Engineer: The target is a sigma-70 family RNA polymerase sigma factor from Clostridium, possibly just one domain of it: MSSRIKDKKIENIVSMYYADMQNAEAYESKVRYYNENKHRMKRDFTKEIQDIKEIVSEIRFKNKHLEEIINSLAPEEKKYVELKYKCKFSVTQIEDKMYIKDRSYYRIRKKILNHLDSALYLN

The starting binder is a 117-residue nanobody: QVQLVESGGGLVQAGDSLRLSCAASGRGFSYYNLGWFRQAPGKERERVASITPVGGSTDYADSVKGRFTISRDNAKRTLYLQMNTLKPEDTAVYYCAASVTAFYEYWGQGTQVTVSS

In silico complex, binder last:
Amino acid sequence: MSSRIKDKKIENIVSMYYADMQNAEAYESKVRYYNENKHRMKRDFTKEIQDIKEIVSEIRFKNKHLEEIINSLAPEEKKYVELKYKCKFSVTQIEDKMYIKDRSYYRIRKKILNHLDSALYLN
Amino acid sequence: QVQLVESGGGLVQAGDSLRLSCAASGRGFSYYNLGWFRQAPGKERERVASITPVGGSTDYADSVKGRFTISRDNAKRTLYLQMNTLKPEDTAVYYCAASVTAFYEYWGQGTQVTVSS
């Protein structure tokens, strides 16, 4: 019971991390769009740009610890985490891309979830 | 910083409908992840529904799928929860929540929904 709940919590945390990073990148693109089109626009977007920059800064700050943990993973672990939680590939697609089968897949998954549990100090 | 105020709770009968509103103050509402949560006495708080800032992608707890609808109006800085076909097990304090990250930081005070049989 607590092990399954903890694993699901960890998976949700990692998935939310990639969602936050994708949003931050999209918001940064919006700032670039405003800056590139500033002279063609009918109104001043300076306040909107500042608001977006503050939001991006908050997203990146709040995710800094998790970013450091993910960046510290072994190459195989990092590949799995990106394929599973960033790209959202199916089990079959991940197995194909990593040249592994079910036994290895679930062994790698459990190893990663245990590593993240330890690094995040979850109860 | 944002403040959230829920409204629309009350006492209703099973089968009734109710619409909750959450008024937000502060800047940047359109960039917030928003959600409705509930907590019944003696139970842990649970997510009921969530909606993303852009695109309006929604997600629901299994217990409310098909009965509840989350929506947002960025111009009015308001989050809604339409609750149809209410059941006694929907009785709880309902909270709206917001954050620019996936970890909800800002919470309303809650509004009581009581569904009698």

With each chain numbered sequentially, what does the site look like?

Analyst: It is helical. One stretch of the target includes Ile13, Met16, Tyr17, Asp20 and Tyr27, and another runs from Lys47 to Leu66, mixing hydrophobic and charged side chains. All structures and binding effects here come from computation, not measurement. The starting nanobody, our initial reference, has no reliably predicted pose.

Engineer: What does T101S do in the binder's CDR3?

Analyst: Predicted affinity is lower. Serine keeps threonine's hydroxyl and drops its methyl group, but neither version settles on the target, so there are no contacts to compare.

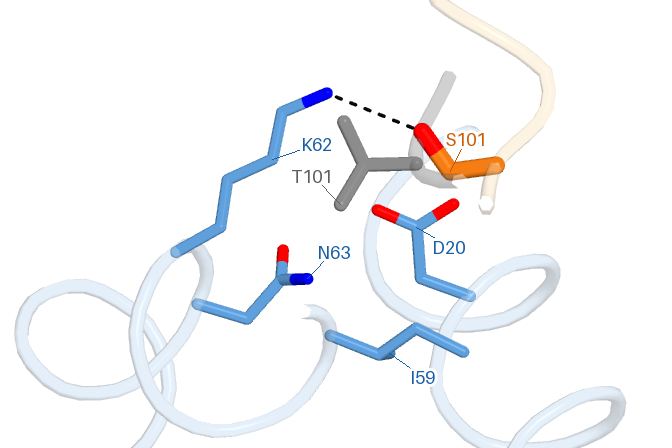
T101S near target Asp20, Lys62 and Asn63, with the old side chain gray, the new one orange and target residues blue. Here and below, any dashes link polar atoms that lie close in one sampled model; some don't hold up in repeat predictions, and the text doesn't count them.

Engineer: How about R27L+Y31M, both in CDR1?

Analyst: That candidate underperforms in silico. It trades a positive charge and an aromatic ring for aliphatic, hydrophobic side chains, and its placement stays uncertain.

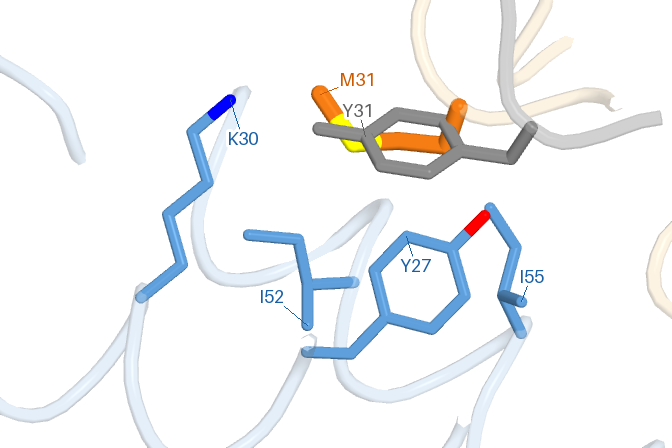
Y31M with target Tyr27, Lys30, Ile52 and Ile55.

Engineer: And R27K+E105P, spanning CDR1 and CDR3?

Analyst: The pair is predicted to be harmful. Lysine preserves the charge at binder position 27, while proline removes an acid and restricts the CDR3 backbone. Without a dependable pose, I can't blame either.

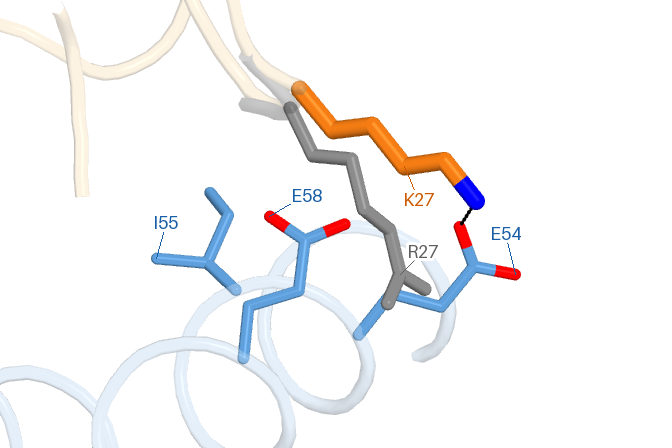
R27K, with the old binder laid onto the new pose, beside target Glu54, Ile55 and Glu58.

Engineer: What happens with E105A+Y106F at the end of CDR3?

Analyst: It is a poorer predicted binder. The loop gives up a carboxylate and a hydroxyl, both capable of hydrogen bonding, and no clear interface emerges.

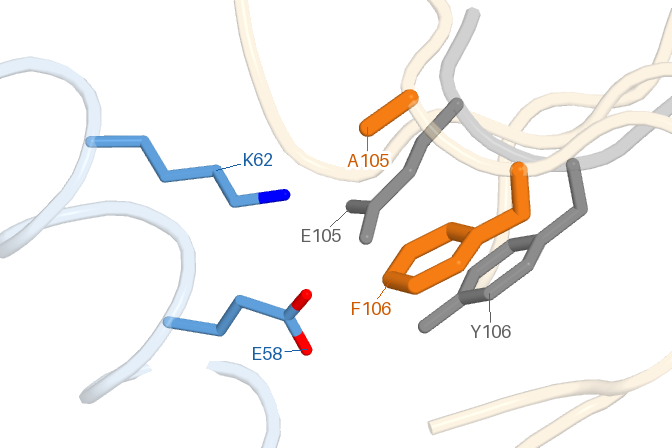
E105A+Y106F with target Glu58 and Lys62.

Engineer: What about Y31F in CDR1 together with E105N in CDR3?

Analyst: Y31F+E105N is expected to reduce affinity. The ring at 31 loses its hydroxyl and position 105 becomes a neutral amide, with the binding mode still unresolved. No candidate that replaces binder Glu105 has helped so far, though each carries another change too.

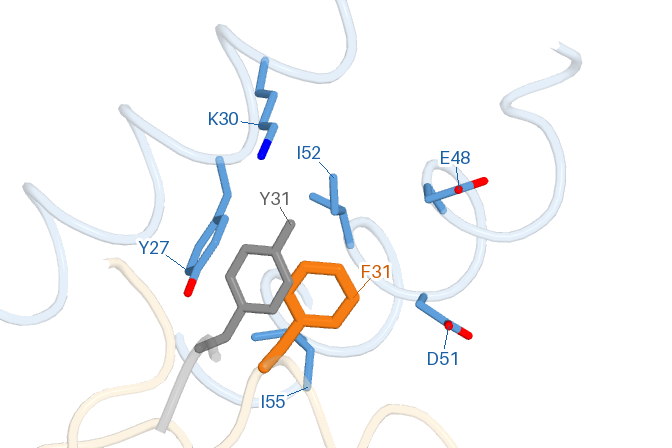
Y31F among target Tyr27, Asp51, Ile52 and Ile55.

Engineer: In CDR2, how does P53V fare?

Analyst: It underperforms the reference in silico. Valine keeps the position hydrophobic while releasing proline's hold on the backbone, but gives no trustworthy pose.

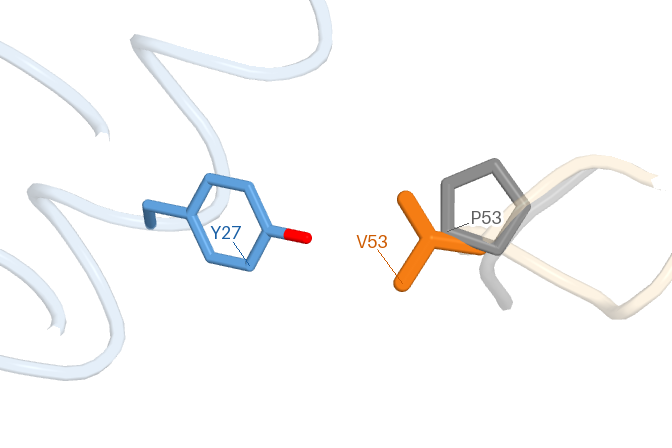
P53V beside target Tyr27.

Engineer: And P53G at the same position?

Analyst: Predicted affinity is lower, with the pose again undefined. Both replacements loosen the backbone, so binder Pro53 may help shape CDR2, though that is only an inference.

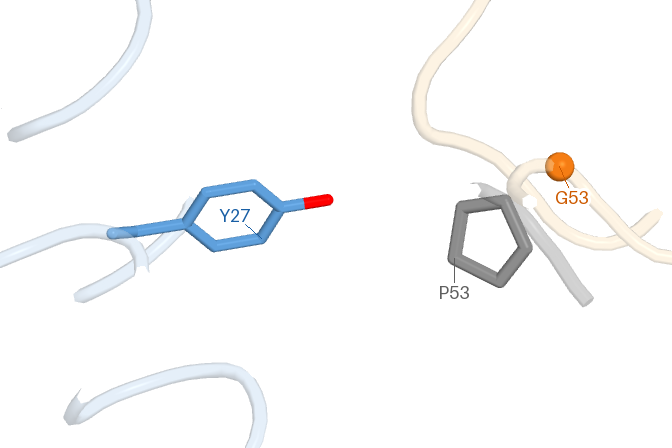
P53G beside target Tyr27.

Engineer: What does V100Y do in CDR3?

Analyst: It is predicted to be harmful. A compact, branched side chain becomes a large aromatic one. With neither form convincingly docked, I can't tell whether size is the problem.

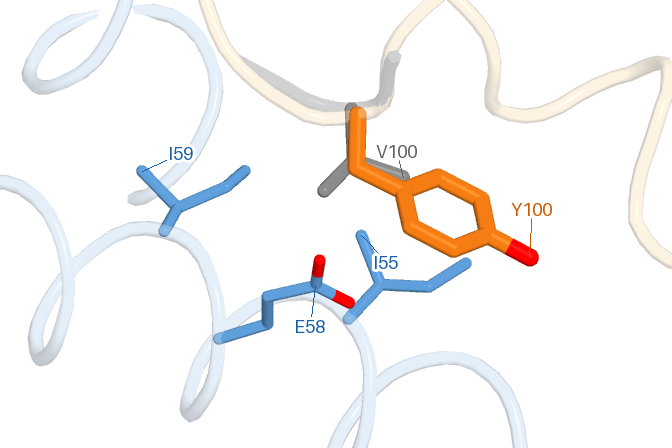
V100Y with target Ile55, Glu58 and Ile59.

Engineer: How does R27Y+A102F compare, with one change in CDR1 and one in CDR3?

Analyst: This is a poorer predicted binder. Aromatic rings offer more surface to bury, but these yield no reliable contacts. The starting sequence remains the reference.

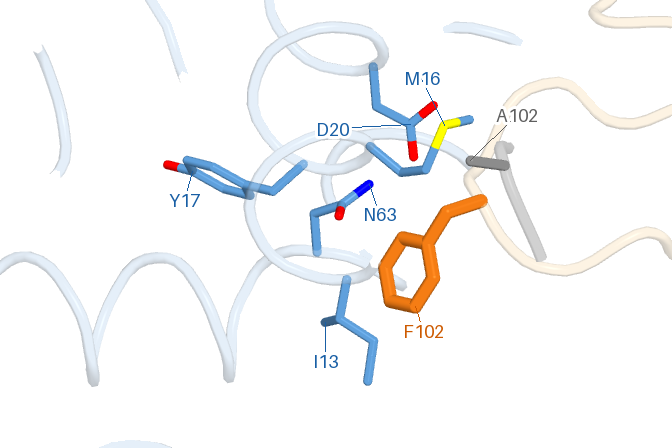
A102F near target Ile13, Met16, Tyr17 and Asp20.

Engineer: What about G28A+A102N, in those same two loops?

Analyst: That is expected to enhance affinity, and it becomes the reference. Where there was no settled pose, there now is one. Binder Ala28 rests against target Ile55, offering a methyl group that glycine lacks. Binder Asn102 lies against target Met16 and hydrogen-bonds to target Asp20 through both its side chain and its backbone. An amide suits a carboxylate partner, and alanine could supply only the backbone bond. The changes arrive together, so neither gets sole credit.

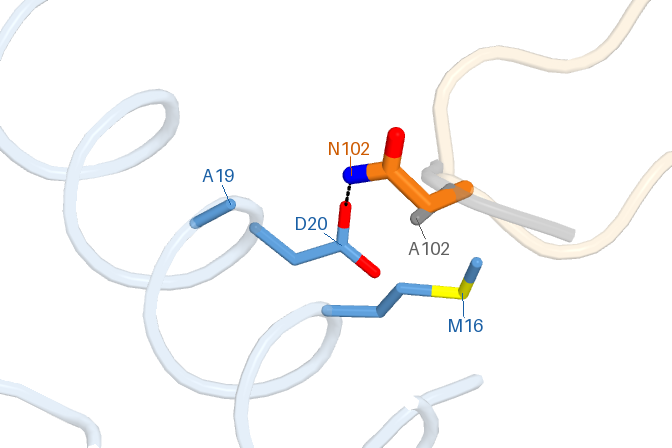
A102N with target Met16, Ala19 and Asp20.

Engineer: How does T101S behave on this reference?

Analyst: Predicted affinity is much lower. Binder Thr101 sits against target Lys62, whereas with serine the whole pose becomes uncertain. The methyl group may help steady the loop in this background.

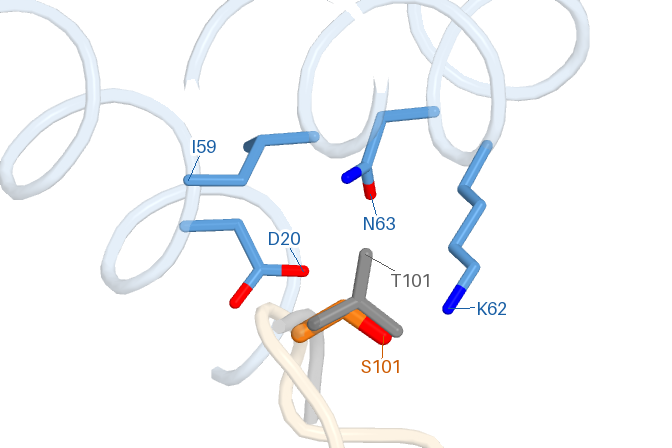
T101S with target Asp20, Ile59, Lys62 and Asn63.

Engineer: And with a CDR1 change alongside it, S30N+T101S?

Analyst: It underperforms badly in silico. Binder Ser30 has no consistent partner to begin with, and the contact between binder Thr101 and target Lys62 disappears along with the pose. T101S alone does similar damage, so all I can say of S30N is that it offers no rescue.

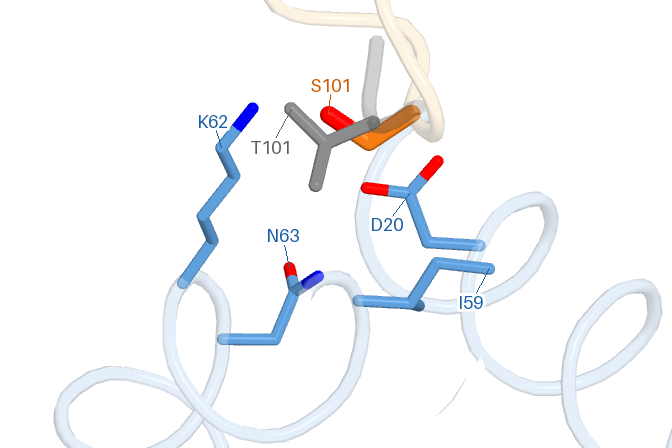
T101S, from S30N+T101S, near target Asp20, Lys62 and Asn63.

Engineer: What comes of V54E in CDR2 with Y104H in CDR3?

Analyst: V54E+Y104H is a far better predicted binder and takes over as the reference. Binder Val54 touches target Tyr27, while the glutamate replacing it has no lasting contact. Position 104 goes the other way: tyrosine has no regular partner, but the smaller histidine ring lies against target Lys62.

Engineer: Does anything shift away from those positions?

Analyst: Yes, CDR1 engages more. Binder Arg27 gains contact with target Glu54, binder Tyr31 with target Asp51, and binder Tyr32 with target Ile55. Binder Glu105 loses its salt bridge to target Lys62, but also escapes the like charge of target Glu58. The gain may reflect a reseating of the whole nanobody, and I can't divide it between the changes.

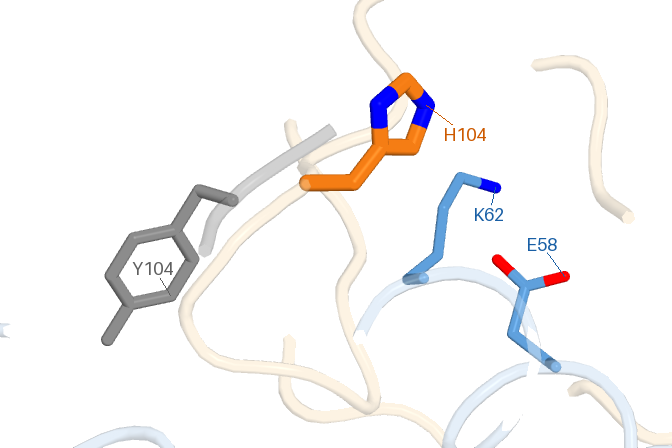
Y104H with target Glu58 and Lys62.

Engineer: What does T101Y do here?

Analyst: It is predicted to be very harmful. In this reference, binder Thr101 hydrogen-bonds to target Asp20 and Asn63 and leans on Lys62, linking both stretches of the site. With tyrosine, no dependable pose remains. Its hydroxyl sits at the end of a bulky ring, which probably cannot fit the same space.

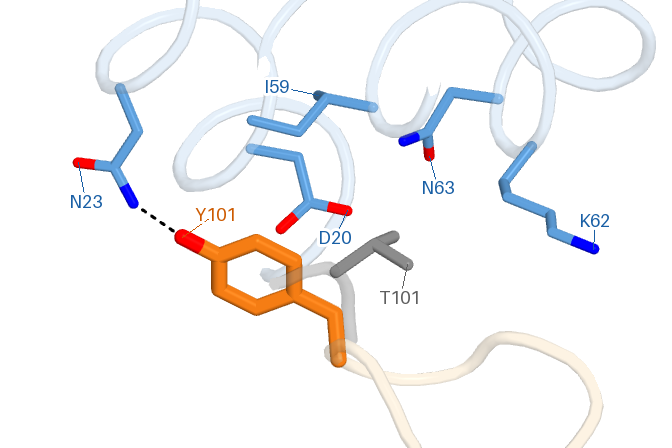
T101Y with target Asp20, Asn23, Lys62 and Asn63.

Engineer: And T101S, now that Glu54 and His104 are in the binder?

Analyst: It outperforms in silico and becomes the reference. Binder Ser101 keeps the hydrogen bond to target Asp20 and the contact with Lys62, but drops threonine's bond to Asn63, so the contacts don't explain the gain. The same change is unfavorable in the earlier backgrounds. Perhaps the reseated interface holds the loop well enough to do without the methyl group.

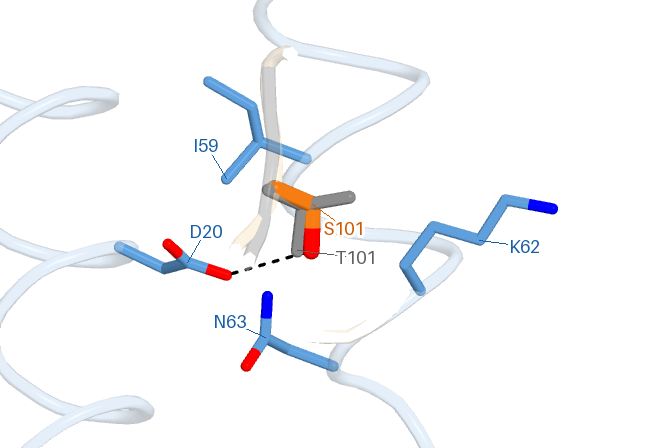
T101S beside target Asp20, Ile59, Lys62 and Asn63.

Engineer: How does R27K+F103S fare, in CDR1 and CDR3?

Analyst: Predicted affinity falls sharply. In the reference, binder Arg27 hydrogen-bonds to target Gln50 and forms a salt bridge with Asp51. Binder Phe103 nestles among target Ile13, Met16, Tyr17, Asn63 and Leu66. The candidate has no reliable pose. Serine cannot fill that largely hydrophobic patch, which is my main suspicion, but lysine also lacks arginine's broad hydrogen-bonding group, and the two effects aren't separated.

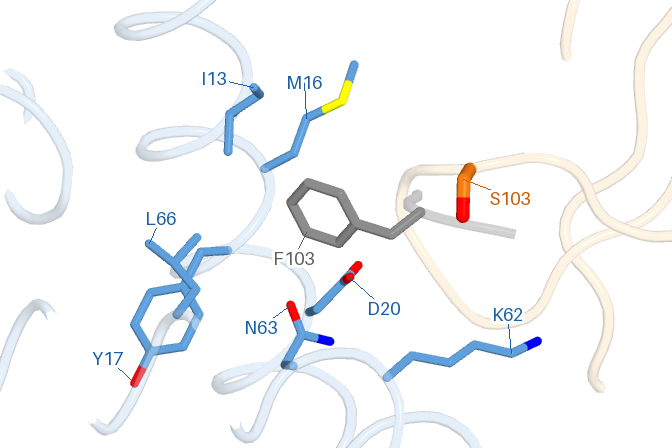
F103S among target Ile13, Met16, Tyr17, Asn63 and Leu66.

Engineer: What about S101N+Y106N, both in CDR3?

Analyst: The pair is expected to reduce affinity greatly. Binder Ser101 has its bond to target Asp20 and its contact with Lys62, and binder Tyr106 both lies against and hydrogen-bonds to target Glu58. With the asparagines, the pose is lost. An amide may be too large at 101 and too short at 106, and either could account for it.

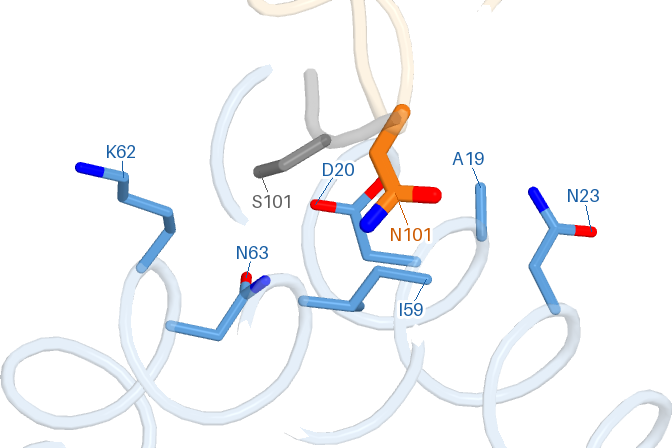
S101N, with the variant laid onto the earlier design's pose, near target Asp20, Lys62 and Asn63.

Engineer: And S101R+H104F, in the same loop?

Analyst: It is a much poorer predicted binder, with no settled placement. Binder Ser101 and His104 both touch target Lys62 in the reference. Arginine could in principle pair with target Asp20, but it brings bulk and a positive charge next to that lysine, while phenylalanine removes histidine's polar nitrogens. Crowding at 101 would agree with the tyrosine and asparagine candidates, though H104F may contribute.

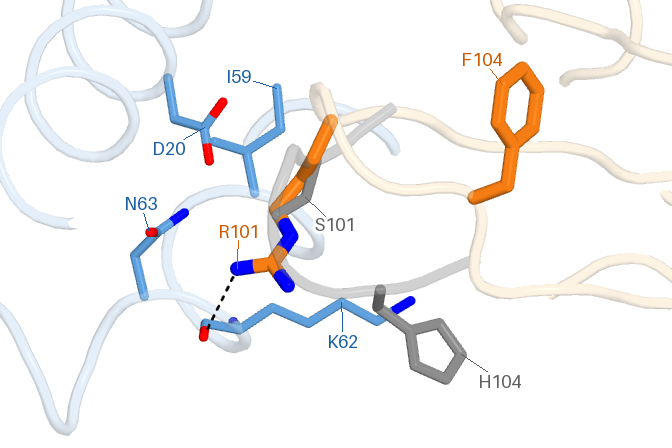
S101R+H104F with target Asp20, Ile59, Lys62 and Asn63.

Engineer: Which design comes out best overall?

Analyst: The one carrying G28A+V54E+T101S+A102N+Y104H. Its predicted affinity is far higher than the start's, and its modelled interface is confident.

Its sequence is: QVQLVESGGGLVQAGDSLRLSCAASGRAFSYYNLGWFRQAPGKERERVASITPEGGSTDYADSVKGRFTISRDNAKRTLYLQMNTLKPEDTAVYYCAASVSNFHEYWGQGTQVTVSS

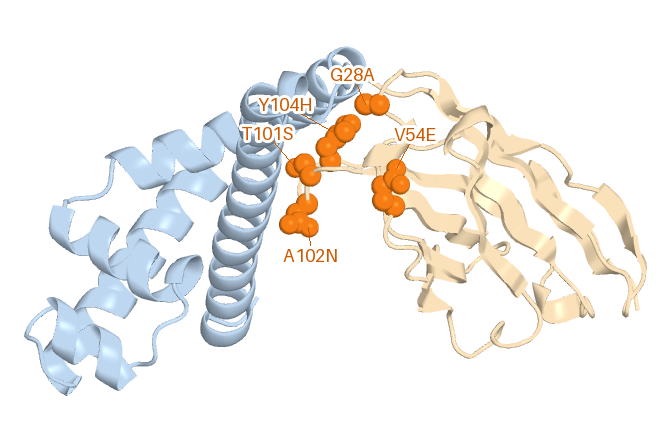
The final complex, with the target pale blue, the binder pale orange and side chains that differ from the start as orange spheres.

Engineer: So what does this target want from a binder?

Analyst: The predictions favor an interface carried by CDR3 and CDR1. In CDR3, they favor a large hydrophobic ring at 103 for the patch around target Ile13, Met16, Tyr17 and Leu66. Beside it, target Asp20 takes hydrogen bonds from a small hydroxyl side chain at 101 and an amide at 102, which also bonds to the backbone of target Met16. Binder Val100 covers target Ile55 and Ile59, His104 meets target Lys62, and Tyr106 reaches target Glu58.

In CDR1, the favored design sets binder Arg27 against target Gln50 and Asp51. Binder Ala28, Tyr31 and Tyr32 supply a methyl group and aromatic rings around target Ile55, with Tyr32 also hydrogen-bonding to target Glu58. Several of these preferences rest on modelled contacts or paired changes alone.

Engineer: And what should a design avoid?

Analyst: The predictions argue against anything larger than threonine at binder position 101 and, less directly, against shrinking the rings at 103 and 106. Replacing Pro53 is also unfavorable, at least in the starting background. Finally, avoid assuming that a result transfers between backgrounds: the predictions favor serine over threonine at 101 only once V54E+Y104H is in place.